# An antibody Fv against a bacterial thioesterase-like protein

The target was a bacterial fluoroacetyl-CoA-specific thioesterase-like domain-containing protein.

Target sequence: MEKPTEYTLTWEVTDEMTAKRIGSAGSKILSTPNMVALMEGAALELAKAYLDEGMTTVGAEIHCRHLAPTPVGMKVSATARLRSIERRKMWFDLEVFDEKGKCGEGSHLRIMVTPKGIQDKAGQ

Starting Fv, numbered sequentially along each chain: VH: QITLKESGPTLVKPTQTLTLTCTVSGFSGKVYLDHWIRQPPGKALEWLGVILVIGNTRYNAAFMSRLTITKDNSKNQVVLTMNNMDPVDTATYYCARYVYGVEDEHYWGQGTLVTVSS VL: DIQMTQSPSSLSASVGDRVTITCKASQDVLDELAWYQQKPGKAPKLLIYDATTRATGVPDRFSGSGYGTDFTFTISSLQPEDIATYFCQQDHSTPYTFGQGTKLEIK

Structure prediction before any mutation:
């Protein structure tokens, strides 16, 4: 009955999480793609509390506003909050905070699926 | 095994408020949505609204101004309140639980006929 | 609102016949379409969900097909106990509308 409605995932920003691999000189801050990965990770973990055995979720939409830079070495946390579950659609609100304050926000849609359901859609 | 049963008045006067209670027995722990649906005599099913697992509601716009769905998880009850009843609202009212899992299951109550008449 | 239009409204067939009922949505509903059987005085019973998936315990003579706006429900060999009204419902977006129903009789 009392399933969690939020989950927080925390990373420490590493060099591998920056844009320096694509040639951005002097960028020692969390890249937007890695902020998105952190957001999705938080929602994925929250979604698990609602799954029947043998089910998973797939991401269908993600919206991210990257509001402030987070430097390498700083902790960054994404909190996913369940907005609604309607049929198989799980909508999440996302906020991202680092040690200085809010640095991101967004929304995310995950679809509850089974292995068979994934197979059927892929073969359409 | 999940069963649903609608309870409440079977006769309501025009302008009165209808309150129906759906009591759910048995529970699976899976994700579910609880619907209210009605069927006027000899006519098609009309969807009224739904209450989601976390308490959000969605209503048919045709009834939105006079319709409220609430739930009480401690009593396993889903409640329909419909204001300003009119003879055209005479129908069999059903609650239904749509369960989503590896296999989907739809459980319906037996329905209760509500007559709106002077 | 998504309007669901069923055809035909009524249908008479013999035991053993193949029966086909169609349902057309006014907007794309993907595969989010269910078929129900309703016998007189009873609540609807789910037969098919997600357009093509048989619900647990439903005989394999019942099947569904389609995607998007055009859907078909088939009884491959009609049995005497299949006398009922059949409804489609889209559960893609609220309001989750029903078709008007198809009354099936045996001649």
């Amino acid at each position: 009955m009392e399933k969690p409605t939020e989950y927080t995932l925390t990373w420490e920003v590493t060099d591998e999480m920056t844009a320096k691999r694509i040639g951005s000189a002097g960028s020692k801050i969390l890249s937007t793609p890695n902020m998105v990965a952190l957001m999705e990770g938080a929602a994925l973990e929250l979604a698990k509390a609602y799954l029947d055995e043998g089910m998973t979720t797939v991401g269908a939409e993600i919206h991210c506003r990257h509001l402030a830079p987070t430097p390498v070495g700083m902790k960054v946390s994404a909190t996913a909050r369940l907005r609604s579950i309607e049929r198989r659609k799980m909508w999440f609100d996302l906020e991202v905070f680092d040690e200085k304050g809010k640095c991101g926000e967004g929304s995310h849609l995950r679809i509850m699926v089974t292995p068979k359901g994934i197979q059927d859609k892929a073969g359409q | 095994q999940i069963t649903l049963k609608e309870s409440g008045p079977t006769l309501v006067k025009p302008t009165q408020t209808l309150t129906l209670t759906c009591t759910v027995s048995g529970f699976s722990g899976k994700v579910y949505l609880d619907h209210w649906i009605r069927q006027p005599p000899g006519k098609a099913l009309e969807w009224l609204g739904v209450i989601l697992v976390i308490g959000n509601t969605r209503y048919n716009a045709a009834f939105m101004s006079r319709l409220t769905i609430t739930k009480d998880n401690s009593k396993n009850q889903v409640v329909l309140t419909m204001n300003n009843m009119d003879p055209v609202d005479t129908a069999t009212y059903y609650c239904a639980r749509y369960v989503y899992g590896v296999e989907d299951e739809h459980y319906w109550g037996q329905g209760t006929l509500v007559t709106v008449s002077s | 609102d998504i309007q669901m239009t069923q055809s035909p409204s009524s249908l008479s067939a013999s035991v053993g016949d193949r029966v086909t009922i169609t349902c057309k949505a006014s907007q794309d509903v993907l595969d989010e379409l269910a078929w129900y059987q309703q016998k007189p005085g009873k609540a609807p019973k789910l037969l098919i969900y997600d357009a093509t998936t048989r619900a647990t315990g439903v005989p394999d003579r019942f099947s569904g097909s389609g995607y998007g706006t055009d859907f078909t429900f088939t009884i491959s060999s009609l049995q005497p106990e299949d006398i009922a009204t059949y409804f489609c419902q889209q559960d893609h977006s609220t309001p989750y509308t029903f078709g008007q129903g198809t009354k099936l009789e045996i001649k």

All structures and binding effects were predicted by computation rather than measured.

## The loops around target Asp52 and Glu86

With heavy p.Val102His and light p.Tyr96Asn installed, the Fv was predicted to be a far inferior binder to the starting template. Heavy Val102, in CDR-H3, had rested against target Asp52 and Met55, its backbone hydrogen-bonded to that aspartate, while light Tyr96 had hydrogen-bonded to target Glu86. The variant could not be placed reliably on the target, and neither mutation could be blamed alone.

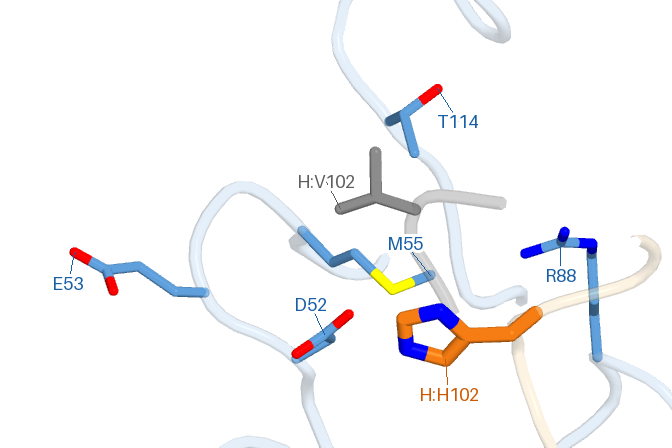
Heavy p.Val102His is overlaid on the earlier pose, with the old side chain gray, the new one orange, and target residues including Asp52 and Met55 blue. Each close-up shows one of several predicted models, with close polar atoms joined by dashes; a bond that most other predictions lack is treated as absent in the text.

The heavy p.Arg58Lys variant roughly kept its predicted affinity, and the template stayed unchanged. Lysine preserved the salt bridge from CDR-H2 to target Glu86, although heavy Leu52 lost contact with that glutamate. Either positive side chain appeared adequate here.

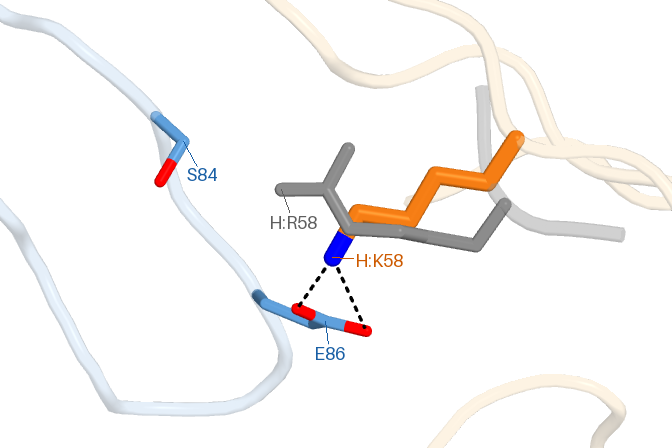
Heavy p.Arg58Lys is shown with target Ser84 and Glu86.

Modelled engagement of the target by the heavy p.Val102Pro variant intensified, making it the new template. Proline, which has no backbone NH, retained the packing against target Asp52 and Met55 but gave up the hydrogen bond. Elsewhere, heavy Lys30 gained contact with target Lys3 and Tyr50 and a hydrogen bond to the target Leu51 backbone, while heavy Ile54 left target Arg83. The benefit may have come from this wider resettling of the loops.

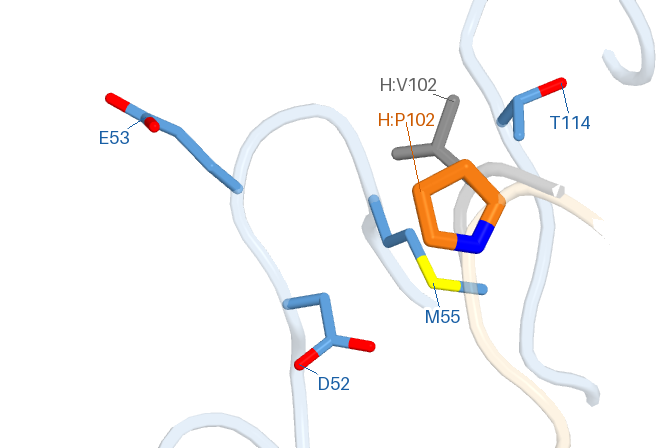
Heavy p.Val102Pro is shown with target Asp52, Glu53, Met55 and Thr114.

## The heavy loops along the target strand and its neighbors

Relative to this template, heavy p.Ile54Phe was predicted to disfavor complex formation. Isoleucine had lain against target strand residues Leu82 and Ser84, and phenylalanine also reached target Thr5, Tyr50 and Ile85. However, heavy Val53 lost contact with target Ile85, and heavy Asn56 lost its hydrogen bond to the target Arg83 backbone. The ring seemed to win its extra contacts by displacing its neighbors.

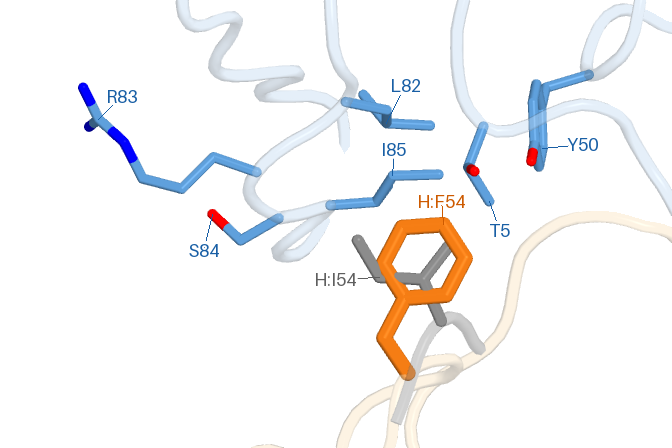
Heavy p.Ile54Phe is shown among target Thr5, Tyr50, Leu82, Ser84 and Ile85.

Heavy p.Asn56Trp was evaluated next and was expected to bind far more weakly than the template. The small amide had hydrogen-bonded to the target Arg83 backbone, whereas tryptophan yielded no trustworthy model of the complex. An indole may have been too large to sit so close to the strand.

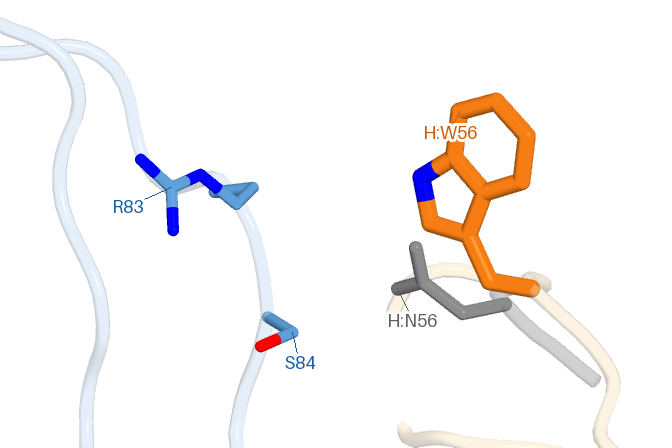
Heavy p.Asn56Trp appears beside target Arg83 and Ser84.

With heavy p.Gly101Asp installed, the Fv was predicted to be a much poorer binder. The glycine backbone had hydrogen-bonded to target Arg88, but the variant's placement was too uncertain to assign contacts. Glycine fits tight spaces and unusual backbone angles, so adding a charged side chain plausibly crowded or distorted CDR-H3.

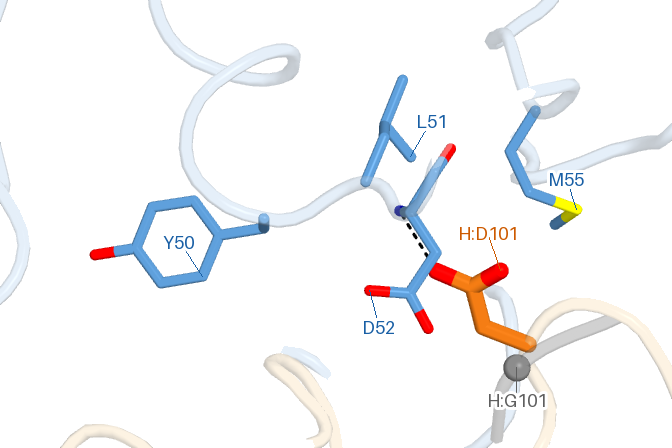
Heavy p.Gly101Asp is shown with target Tyr50, Leu51, Asp52 and Met55.

The heavy p.Arg58His variant lost predicted affinity. The salt bridge to target Glu86 became a hydrogen bond, and heavy Leu33 no longer touched that glutamate. Histidine is shorter than arginine and mostly neutral. Since lysine had been tolerated, the position appeared to need a positive charge with enough reach.

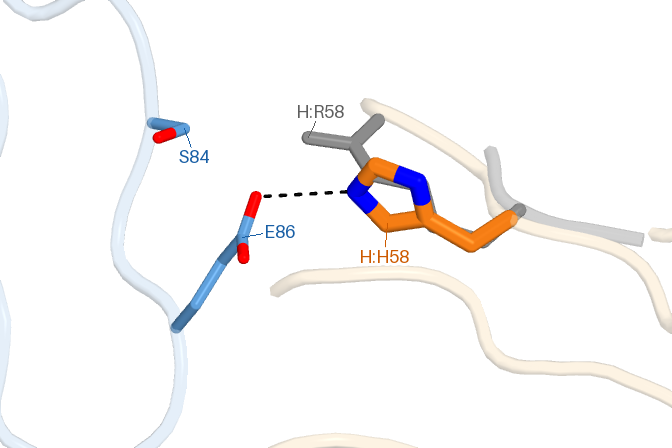
Heavy p.Arg58His appears with target Ser84 and Glu86.

Computed engagement by the variant combining heavy p.Val31Ile and heavy p.Arg58Tyr waned sharply. Isoleucine met the same hydrophobic patch as valine, formed by target Tyr50, Ile85 and Met112. Tyrosine reduced the salt bridge with target Glu86 to a hydrogen bond, and heavy Leu33 again lost its contact there. The missing charge echoed the histidine result, but a cost from the larger residue at heavy position 31 could not be excluded.

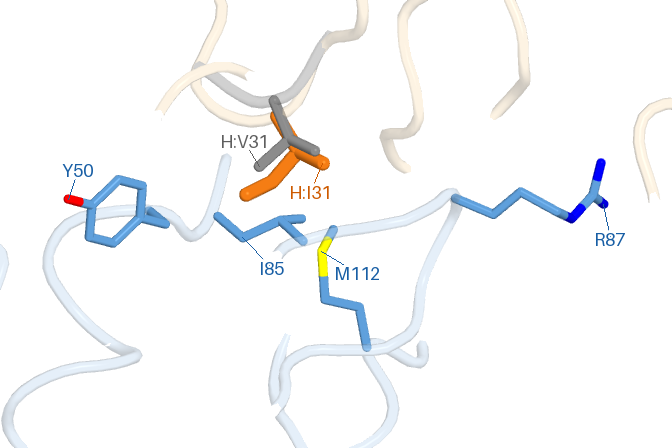
Heavy p.Val31Ile is shown among target Tyr50, Ile85, Arg87 and Met112.

Relative to the template, heavy p.Lys30Glu disfavored complex formation in the model. Lysine had touched target Lys3 and Tyr50 and hydrogen-bonded to the target Leu51 backbone. Glutamate formed a salt bridge with target Lys3 and a backbone hydrogen bond to target Asp52, but also brought its negative charge close to that aspartate. Heavy Val53 gained contact with target Tyr50, while heavy Leu33 and Ile54 lost target Glu86 and Ser84, respectively. Repulsion and lost packing probably outweighed the gains.

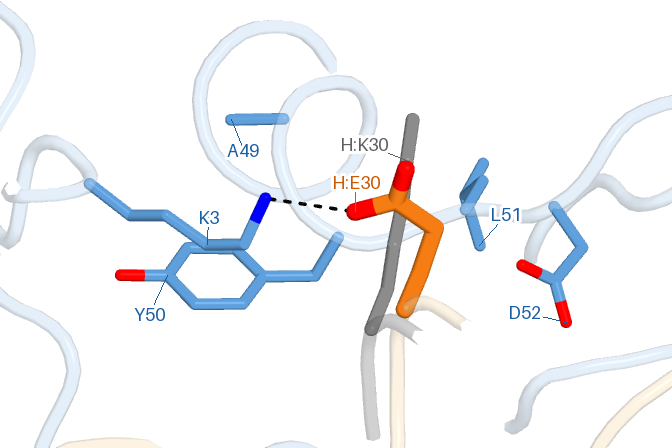
Heavy p.Lys30Glu appears with target Lys3, Tyr50, Leu51 and Asp52.

## The third loops and the surroundings of target Arg87

Light p.Tyr96Trp, when evaluated, was predicted to bind more weakly than the template. Tyrosine had hydrogen-bonded from CDR-L3 to target Glu86, whereas tryptophan only grazed target Arg87. A well-placed hydroxyl seemed to matter more here than a larger aromatic surface.

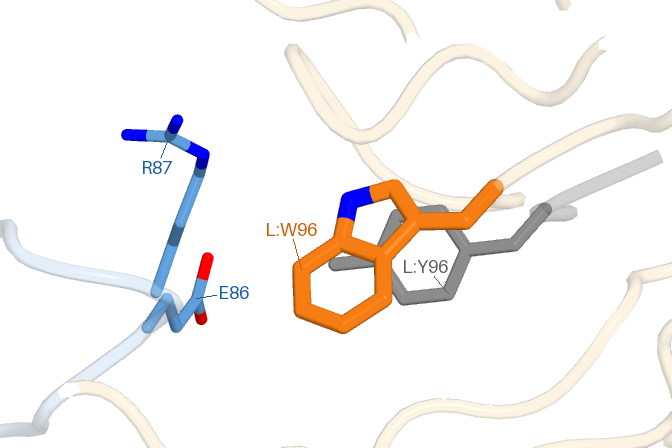
Light p.Tyr96Trp is shown beside target Glu86 and Arg87.

With heavy p.Pro102Tyr installed, the Fv was predicted to be a roughly equivalent binder, and proline was retained. Tyrosine leaned on target Thr114 in place of target Asp52 and Met55. Proline's rigid ring therefore seemed dispensable, with packing on another patch perhaps compensating.

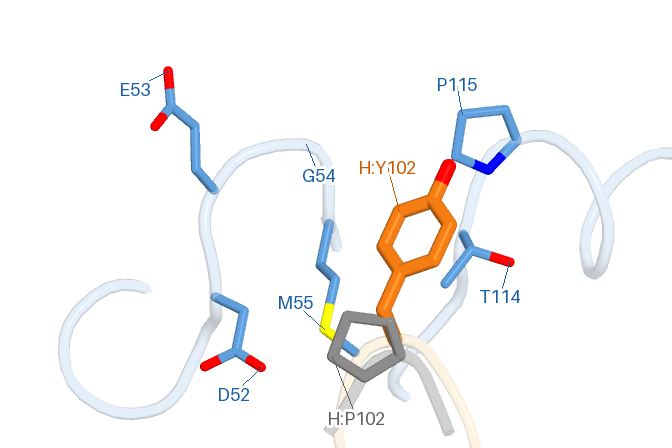
Heavy p.Pro102Tyr appears with target Asp52, Met55, Thr114 and Pro115.

The heavy p.Tyr100Arg variant suffered a large loss of predicted affinity. Tyrosine had lain against target Arg87 and Arg88, and no dependable bound arrangement emerged for its replacement. An aromatic ring can pack well against arginine, whereas another positive charge was likely repelled by this basic loop.

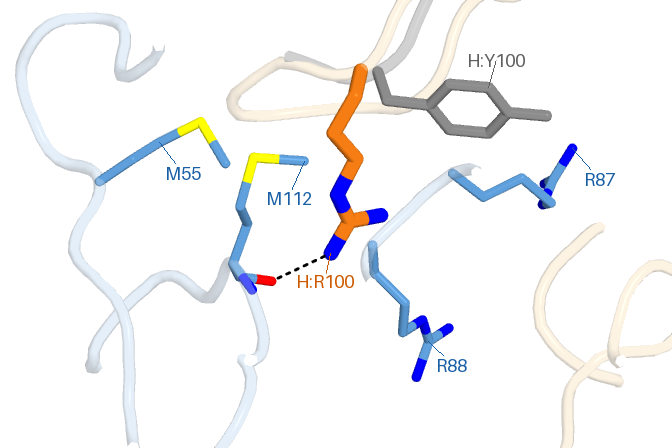
Heavy p.Tyr100Arg is shown among target Met55, Arg87, Arg88 and Met112.

Predicted engagement by the heavy p.Leu33Glu variant strengthened, and it became the template, with heavy Pro102 carried along. Leucine in CDR-H1 had simply rested against target Glu86. Glutamate instead hydrogen-bonded to the target Arg87 backbone, and heavy Asn56 gained contact with target Ser84. A hydrogen-bond acceptor apparently suited this polar stretch better than a hydrocarbon did.

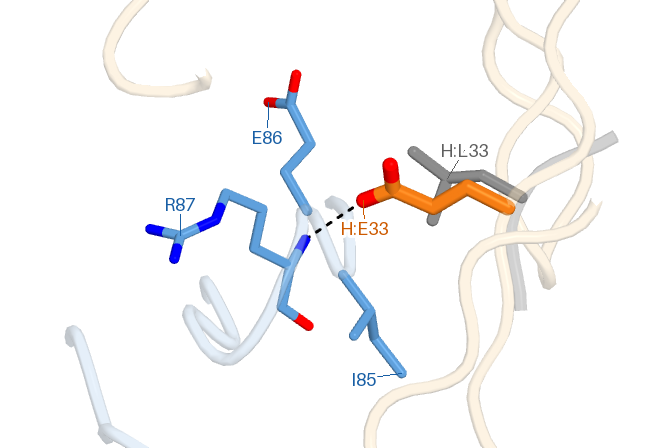
Heavy p.Leu33Glu appears with target Ile85, Glu86 and Arg87.

## CDR-H2 and CDR-L3 along target Leu82 to Arg87

Relative to the updated template, heavy p.Asn56Asp left modelled complex formation essentially unaffected and was not adopted. Asparagine had hydrogen-bonded to the target Arg83 backbone and touched target Ser84, while aspartate only skimmed both. Those contacts thus seemed to contribute little, which pointed to bulk as the likelier problem with the earlier tryptophan.

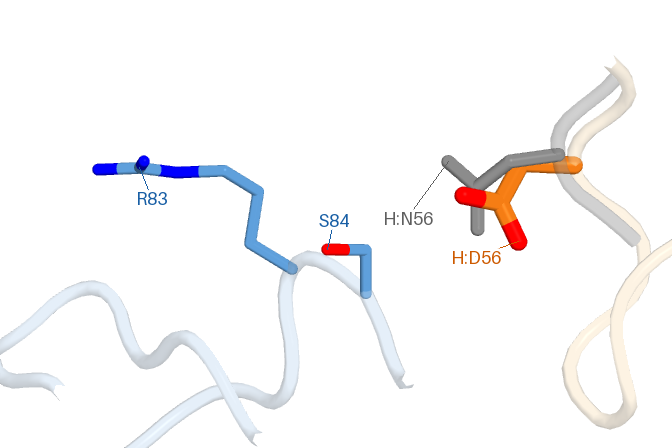
Heavy p.Asn56Asp is shown beside target Arg83 and Ser84.

Heavy p.Ile54Trp was evaluated and was expected to bind far more weakly than the template. Isoleucine by now contacted target Tyr50, Leu82 and Ser84. Tryptophan kept these and added target Thr5, but heavy Lys30 lost target Tyr50, and heavy Asn56 lost target Arg83 and Ser84. As with phenylalanine, a big ring appeared to unsettle the surrounding interface, and the bigger ring cost more.

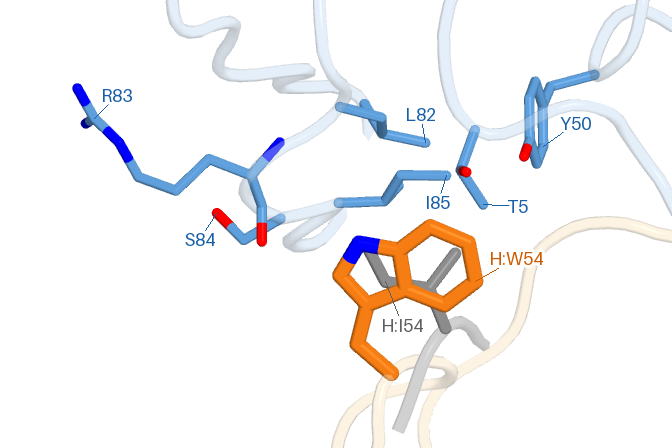
Heavy p.Ile54Trp appears among target Thr5, Tyr50, Leu82 and Ser84.

With heavy p.Ile54Thr installed, the Fv was predicted to be about as good a binder, so the template kept isoleucine. Threonine held target Leu82 and Ser84 and exchanged target Tyr50 for Ile85. Heavy Asn56 again lost its contacts, this time without an evident penalty. That made their loss an unlikely sole explanation for the aromatic variants and suggested that size mattered more.

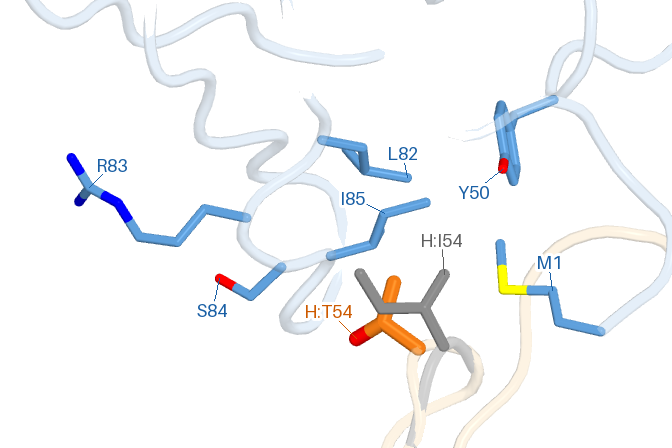
Heavy p.Ile54Thr is shown with target Tyr50, Leu82, Ser84 and Ile85.

The variant combining heavy p.Ile54Leu and light p.Asp91Leu gained predicted affinity and became the template. Heavy Leu54 kept target Tyr50, Leu82 and Ser84 and added target Ile85 without extra bulk. Light Leu91 gave up aspartate's salt bridge to target Arg87, but still lay against that arginine and hydrogen-bonded to it through its own backbone. Light Glu32 and Asp50 continued to pair with the charge, perhaps making another acid unnecessary. Neither mutation was tested alone, so the credit belonged to the pair.

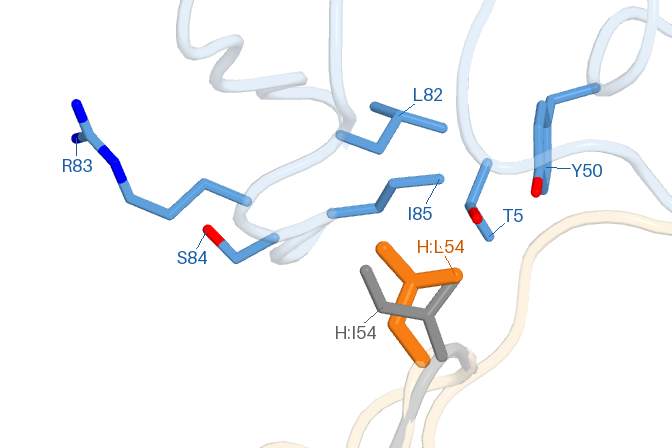
Heavy p.Ile54Leu appears with target Tyr50, Leu82, Ser84 and Ile85.

## The whole interface

The best design overall carried heavy p.Leu33Glu, heavy p.Ile54Leu, heavy p.Val102Pro and light p.Asp91Leu. It was predicted to bind far better than the starting Fv, with a confidently modelled interface.

Final sequence: VH: QITLKESGPTLVKPTQTLTLTCTVSGFSGKVYEDHWIRQPPGKALEWLGVILVLGNTRYNAAFMSRLTITKDNSKNQVVLTMNNMDPVDTATYYCARYVYGPEDEHYWGQGTLVTVSS VL: DIQMTQSPSSLSASVGDRVTITCKASQDVLDELAWYQQKPGKAPKLLIYDATTRATGVPDRFSGSGYGTDFTFTISSLQPEDIATYFCQQLHSTPYTFGQGTKLEIK

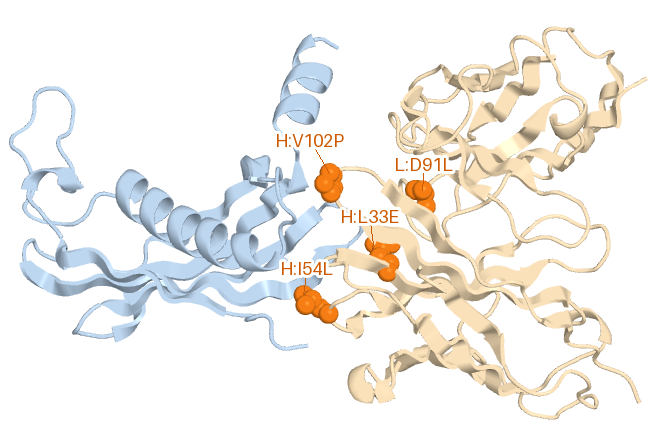
The final complex is shown with the target pale blue, the binder pale orange and the side chains that differ from the start as orange spheres.

The predictions favored polar and charged partners for target Glu86, Arg87 and Arg88. Target Glu86 was best served by a long positive side chain at heavy position 58 and by light Tyr96. The target arginines were met by aromatic heavy Tyr100, the backbone of heavy Gly101, and salt bridges from light Glu32, light Asp50 and heavy Asp104, although these acids were never varied. Heavy Glu33 and light Leu91 added hydrogen bonds and packing at target Arg87.

Around target Tyr50, Leu82 and Ile85, the predictions favored modest side chains, with valine at heavy position 31 and leucine at 54 in the best design. Lysine was preferred to glutamate at heavy position 30, while heavy position 102 did about equally well with proline or tyrosine.

The changes to avoid, on these predictions, were large aromatics at heavy 54 or 56, acids at heavy 30 or 101, a positive charge at heavy 100, and loss of the charge at heavy 58 or the hydroxyl at light 96.